Q: The target is a galectin-4-like protein from the frog Dendropsophus ebraccatus: MMAKNHKSDQQEKTSPEAAMTLYASKGPYEAIFAANFGVYQSVTIIGHIPEDSNGLTVNLIKSKTCEIYHHLRIRLDENRTVRNSYLNGSWGIENWDTPVTGFERGKDFMMEIKNEGAGVSVYGNGIFSFSFNHRKPFNEIDTVQLSGDCKFYSLQF

The starting design is a 64-residue minibinder: MTRIEEYKNDKGWLIIVAEDDEEKVKAFLSYGGKYEQLENKTLEELKKIAKEKGFKLQPVFYLE

Here is the predicted structure of the unmutated complex.
Amino acid sequence: MMAKNHKSDQQEKTSPEAAMTLYASKGPYEAIFAANFGVYQSVTIIGHIPEDSNGLTVNLIKSKTCEIYHHLRIRLDENRTVRNSYLNGSWGIENWDTPVTGFERGKDFMMEIKNEGAGVSVYGNGIFSFSFNHRKPFNEIDTVQLSGDCKFYSLQF
Amino acid sequence: MTRIEEYKNDKGWLIIVAEDDEEKVKAFLSYGGKYEQLENKTLEELKKIAKEKGFKLQPVFYLE
């Protein structure tokens, strides 16, 4: 049973960078950034993609408004990556025609989402996969959500 | 049951993933800007790597 979605308050003034251990399960998971998602900072996700996985989704959001600044979806069953936003009450124009690179069924993965200033770059196991421009100021992003057909081991930021 | 230990410092991190009773575990290492997956290591070998790299064990947090 998943608890009602509410912002985690467990950032308890710990170390300057936080790492979170996940239960090696599909999620969904949600975590609040320990610090701002600034230029050249990254969200790193460690996990495993089963042989029959359809993919995974990462959302970067402003929790106060539930706006999705980056909706990043890897569709392994369709060999495509999907990027969009949900801002001001509507979905934006979807980027959908990029093949999947860096993420494979049956393999462990390290996904890095790096803020480049103009947008994010996503890497799978160190290999560039796709990018997506910021459609609103990135300093308002405070939360990451994970879901999909994979096991999630760790979330680092 | 899967147990996960996380180690890090300012130069990198090591994530260790151990299944029940398995002597050999898997791990994910980033150090000096290079990433690699480590397989067929014992937990003892991985903790030695963490010590050699100066990594510190991180508190365990989990999300609901």

Where do they meet?

A: Mainly on target strands carrying Thr21 to Tyr23, Ile46, Asp108, Met110 and Tyr153 to Gln156. All structures and outcomes here are computed, and none is measured. Each trial mutates the parent, the best binder so far.

Q: The first trial is p.Tyr62Lys, in the binder's fifth strand, where the tyrosine rests against target Tyr23. What happens?

A: The rank is essentially unchanged, so the parent stays. Lys62 finds no stable partner, and binder Phe61 loses its backbone hydrogen bond to target Thr21. The aromatic contact seems dispensable here.

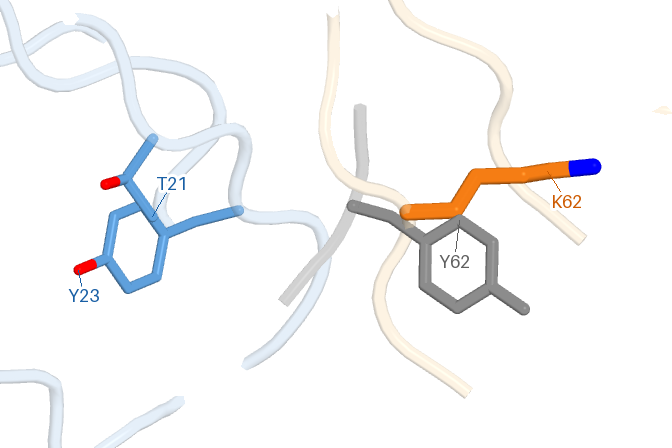
p.Tyr62Lys near target Thr21 and Tyr23, with the old side chain gray, the new one orange and target residues blue. Dashes in these pictures mark polar contacts in a single prediction; the text follows the consensus of the predictions, so the two can differ.

Q: What about p.Phe28Met with p.Tyr35Ala? Phe28, in strand three, touches target Ile46, Asp108 and Tyr153; Tyr35, in strand four, touches target Met110 and Asn125.

A: Predicted affinity is far lower. The binder moves, bringing Met28 to target Asp108 and Phe109, and Ala35 to target Ile127. Binder Lys26 loses its hydrogen bond to target Tyr153. Removing two rings probably leaves this surface poorly filled.

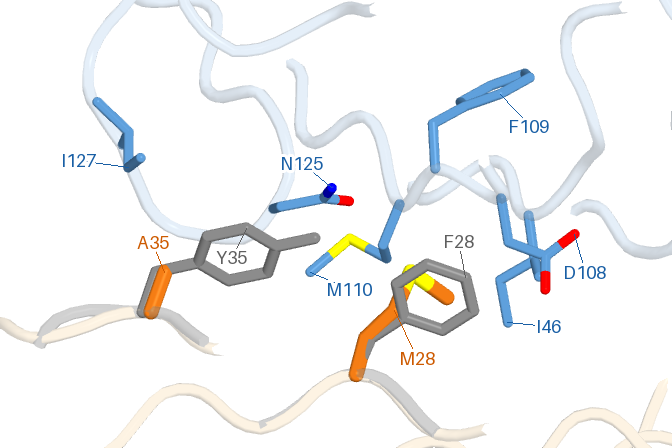
p.Phe28Met and p.Tyr35Ala with target Ile46, Asp108, Met110 and Ile127.

Q: Next come p.Leu63Ile and p.Glu64Asp, at the binder's C-terminus. Leu63 contacts target Met20, Leu22 and Tyr29, while Glu64 grazes target Met2 and Ala3.

A: This ranks higher and becomes the parent. Ile63 now meets target Tyr153, and Asp64 brushes target Lys151, which gains a hydrogen bond from binder Thr2 and a salt bridge from binder Glu19. The repositioning may explain the gain, but neither mutation can be credited alone.

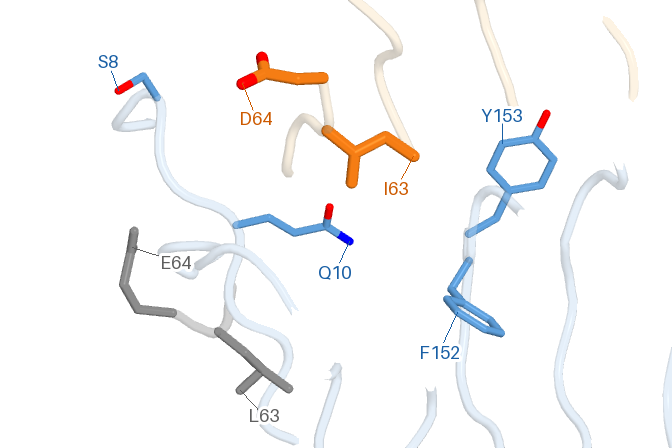
p.Leu63Ile and p.Glu64Asp with target Phe152 and Tyr153.

Q: And p.Val17Arg with p.Phe28Leu? Val17, in strand two, shares target Tyr153 with Phe28.

A: It ranks far lower, with no reliable placement on the target. A long, charged arginine may suit this hydrophobic contact poorly, though the lost ring could also contribute.

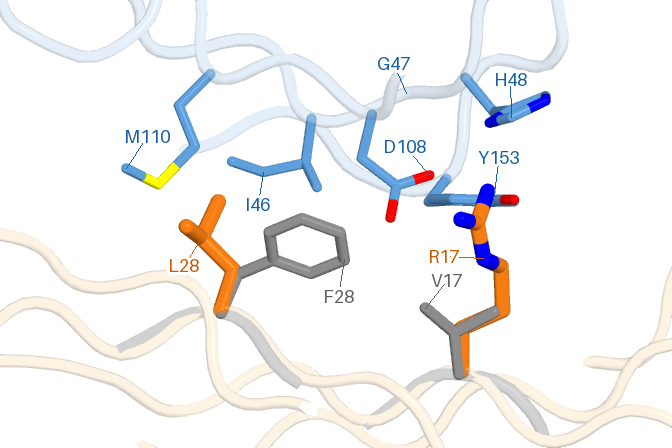
p.Val17Arg and p.Phe28Leu overlaid on the parent's pose, near target Ile46 and Tyr153.

Q: How do p.Glu19Lys and p.Lys26Leu fare? Glu19 pairs with target Lys151, while Lys26 forms a salt bridge to target Asp108 and a hydrogen bond to target Tyr153.

A: Predicted affinity is much lower, and the binding mode is uncertain. Lys19 would face a like charge, and leucine can make neither of Lys26's polar bonds, so either could be responsible.

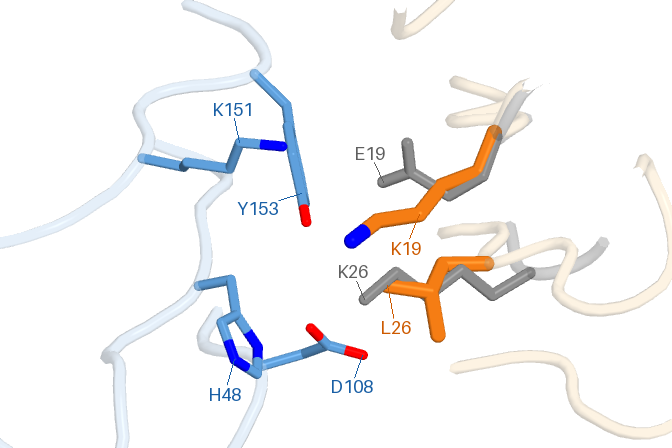
p.Glu19Lys and p.Lys26Leu overlaid on the parent's pose, near target Asp108, Lys151 and Tyr153.

Q: Suppose p.Ile15Pro accompanies p.Phe28Met. Ile15, in strand two, leans on target Ser154, and Phe28 has its three target partners.

A: The pair ranks far lower and yields no dependable complex. Proline lacks a backbone NH and may disrupt the strand, on top of any cost from replacing Phe28.

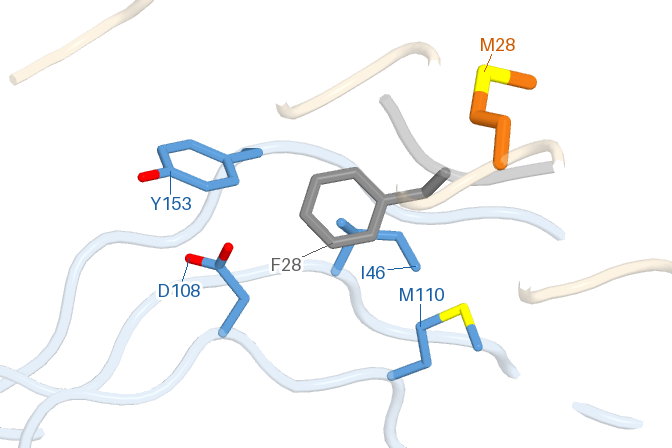
p.Phe28Met overlaid on the parent's pose, near target Ile46, Asp108 and Tyr153.

Q: What of p.Ile15Val, again at the contact with target Ser154, plus p.Asp21Gly in a binder loop with no lasting target contact?

A: Predicted affinity is about the same, and neither is kept. Val15 reaches target Ile46, Ser154 and Gln156, while Gly21 stays unengaged. Valine, beta-branched like isoleucine, probably preserves the strand.

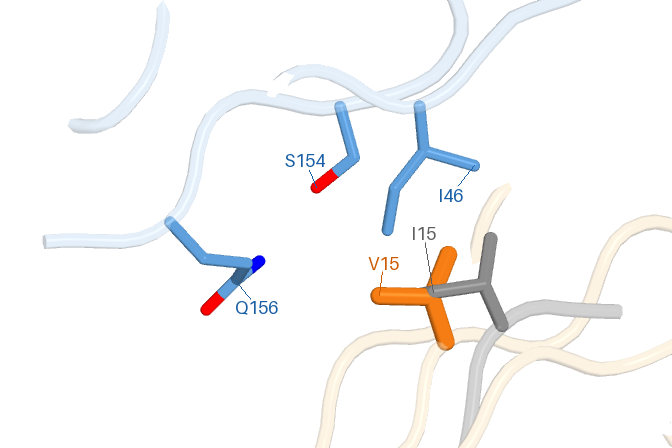
p.Ile15Val with target Ile46, Ser154 and Gln156.

Q: Then p.Val17Met and p.Tyr35Leu, whose original side chains touch target Tyr153 and Met110 respectively?

A: The design ranks far lower, without a trustworthy docked position. Both replacements are hydrophobic, which suggests that shape matters too at one or both positions.

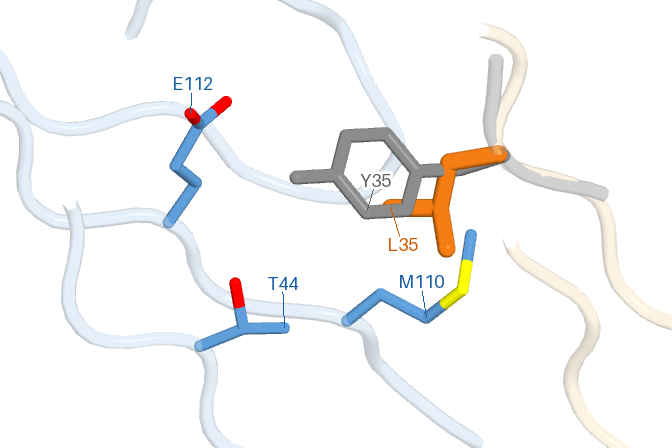
p.Tyr35Leu overlaid on the parent's pose, near target Thr44 and Met110.

Q: What does p.Phe28Leu do alone, where the ring meets target Ile46, Asp108 and Tyr153?

A: Predicted affinity is lower. Leu28 keeps all three partners, but the binder shifts and Glu19 loses its salt bridge to target Lys151. Leucine probably fills the space less well than a flat ring. The drop is milder than with p.Val17Arg included, suggesting that arginine added its own penalty.

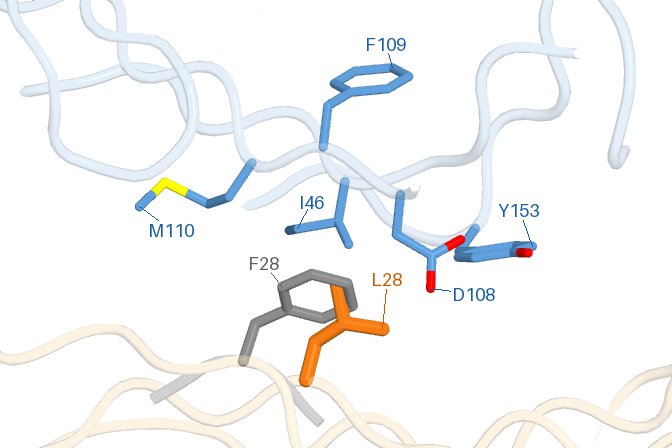
p.Phe28Leu with target Ile46, Asp108 and Tyr153.

Q: Consider p.Glu6Asp with p.Trp13Phe. Glu6, in strand one, hydrogen-bonds to target Ser154 and Gln156; Trp13, in strand two, covers target Thr44, Ile46 and Gln156.

A: This ranks lower. Phe13 retains those contacts, but Asp6 bonds only to Gln156, and the binder's two polar links to target Lys151 disappear. Aspartate may be too short to reach Ser154, though its effect is not isolated.

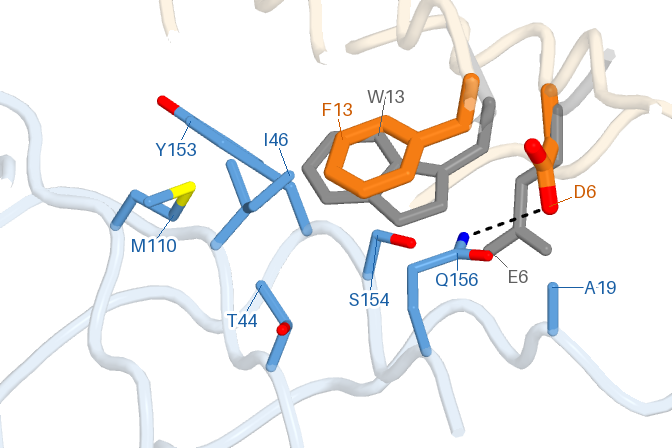
p.Glu6Asp and p.Trp13Phe with target Thr44, Ile46, Ser154 and Gln156.

Q: And p.Phe28Lys, at that same contact with target Ile46, Asp108 and Tyr153?

A: Predicted affinity is far lower, and no convincing complex emerges. Despite the nearby aspartate, this spot appears to need hydrophobic bulk more than a positive charge.

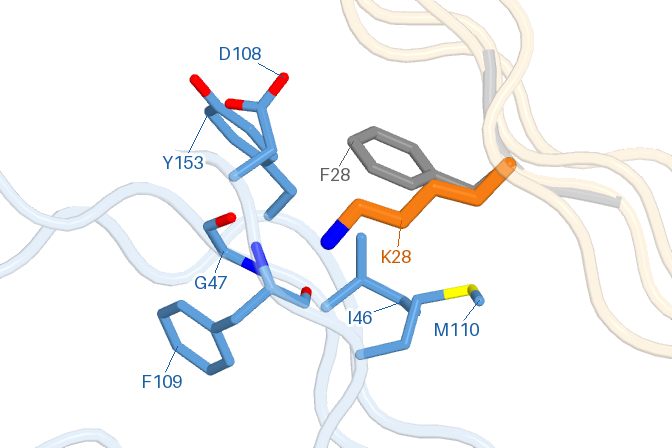
p.Phe28Lys overlaid on the parent's pose, near target Ile46, Asp108 and Tyr153.

Q: What follows from p.Pro59Asn? This strand-five proline has no persistent contact with the target.

A: The variant ranks higher and is the new parent. Asn59 only skims target Ala3, but binder Lys8 gains a hydrogen bond to the backbone of target Phe157, and binder Ile15 reaches target Gln156. The benefit is probably indirect, perhaps from restoring a backbone NH to the strand.

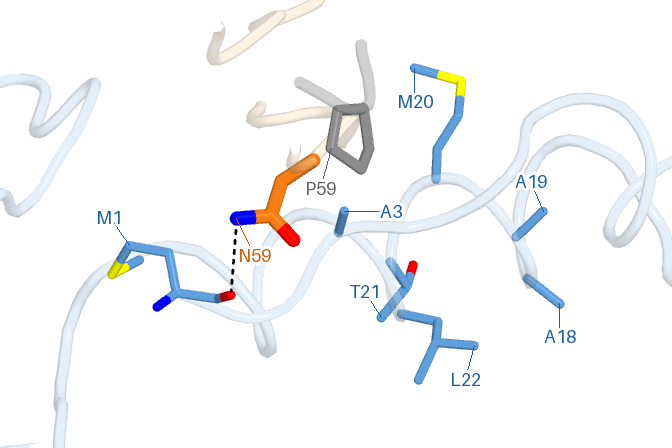
p.Pro59Asn with target Ala3, Met20 and Thr21.

Q: Now p.Ile15Leu and p.Phe61Val. Ile15 contacts target Ser154 and Gln156; Phe61, in strand five, lightly touches the target's N-terminus and Tyr153.

A: Predicted affinity is lower. Leu15 meets target Ile46 and Ser154, and Val61 meets target Leu22 and Tyr23. Binder Glu6 and Lys8 lose hydrogen bonds to target Ser154, Gln156 and Phe157, which may outweigh the new packing.

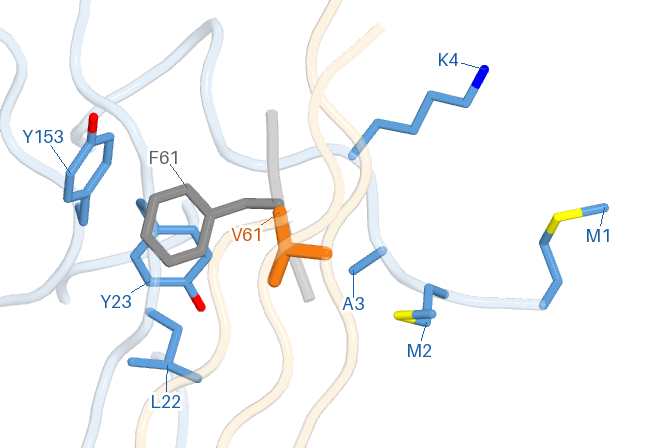
p.Phe61Val with target Leu22, Tyr23 and Tyr153.

Q: How about p.Trp13His with p.Gln37Asn? Trp13 lies over target Thr44, Ile46 and Gln156, and strand-four Gln37 grazes target Asp108 and Asn125.

A: It ranks much lower and cannot be placed with confidence. The smaller, more polar histidine may cover Ile46 poorly, although Asn37 could share the blame.

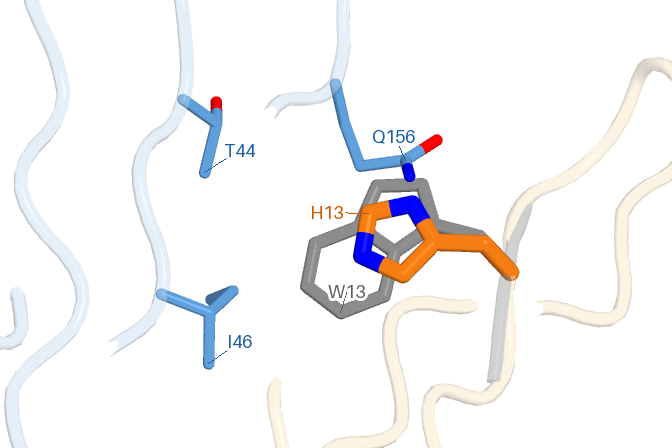
p.Trp13His overlaid on the parent's pose, near target Thr44, Ile46 and Gln156.

Q: What about p.Glu6Arg and p.Asn59Arg? Glu6 hydrogen-bonds to target Ser154, and Asn59 just reaches target Ala3.

A: Predicted affinity is far lower. Arg6 lies against target Gln156 without the Ser154 bond, and Arg59 brushes target Ala3, Asn5 and Met20. Binder Lys8, Trp13 and Ile15 all lose contact with Gln156, so the bulky Arg6 may be displacing them.

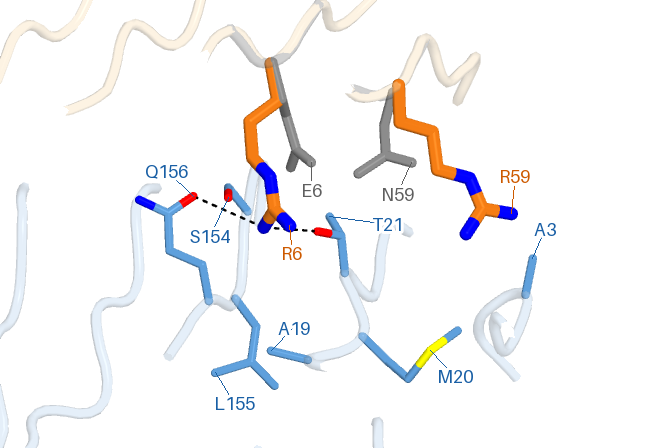
p.Glu6Arg and p.Asn59Arg with target Ala3, Met20, Ser154 and Gln156.

Q: And p.Trp13Phe with p.Ser30Leu? Trp13 still covers target Thr44, Ile46 and Gln156, while Ser30, in strand three, has no regular target partner.

A: This ranks higher and replaces the parent. Phe13 keeps all three contacts, Leu30 makes no lasting ones, and binder Lys8 loses its bond to target Gln156. The contacts do not explain the gain. Since p.Trp13Phe ranked lower alongside p.Glu6Asp, its effect may depend on context, or Leu30 may be helping the fold.

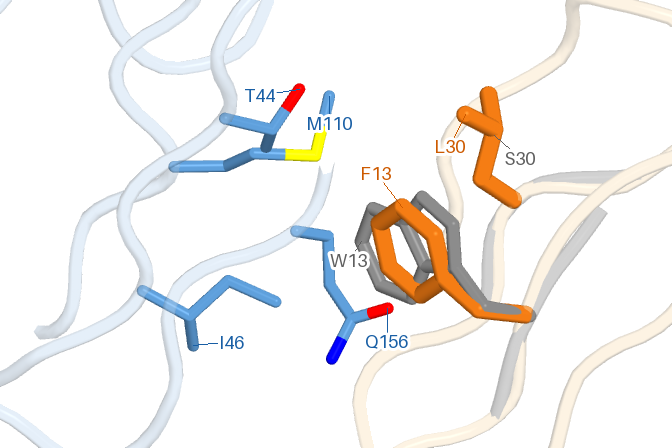
p.Trp13Phe and p.Ser30Leu with target Thr44, Ile46 and Gln156.

Q: Which design is best overall?

A: That last one, carrying p.Trp13Phe, p.Ser30Leu, p.Pro59Asn, p.Leu63Ile and p.Glu64Asp: MTRIEEYKNDKGFLIIVAEDDEEKVKAFLLYGGKYEQLENKTLEELKKIAKEKGFKLQNVFYID

It ranks far higher than the start, with a confidently predicted interface.

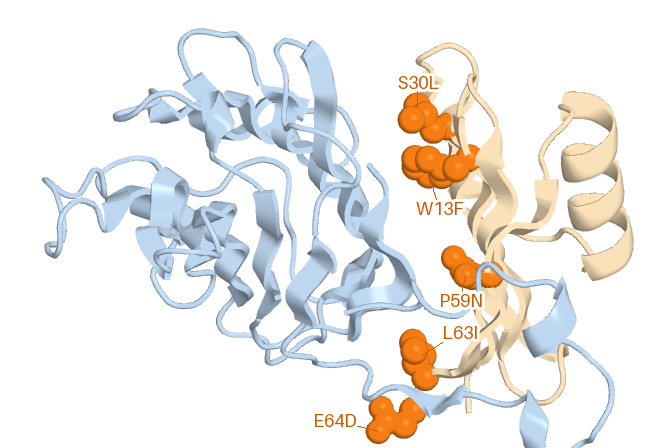
The final complex, with the target pale blue, the binder pale orange and side chains that differ from the start as orange spheres.

Q: What does this target want from a binder?

A: The predictions favor hydrophobic cover for target Ile46 and Tyr153. The clearest case is binder Phe28, where both leucine and lysine rank lower. They also favor phenylalanine or tryptophan at binder position 13, isoleucine or valine at 15, and keeping Val17 and Tyr35, although that evidence comes from paired mutations.

Around this core, the best model has binder Lys26 paired with target Asp108, and binder Glu6 bonded to target Ser154. Binder Tyr62 and Asp64 make backbone hydrogen bonds along target Thr21 to Tyr23, and Ile63 touches target Tyr153.

The predictions argue against charge at binder positions 17 and 28, shortening or reversing the charge of Glu6, and proline in the binder's strands, at 59 and probably at 15.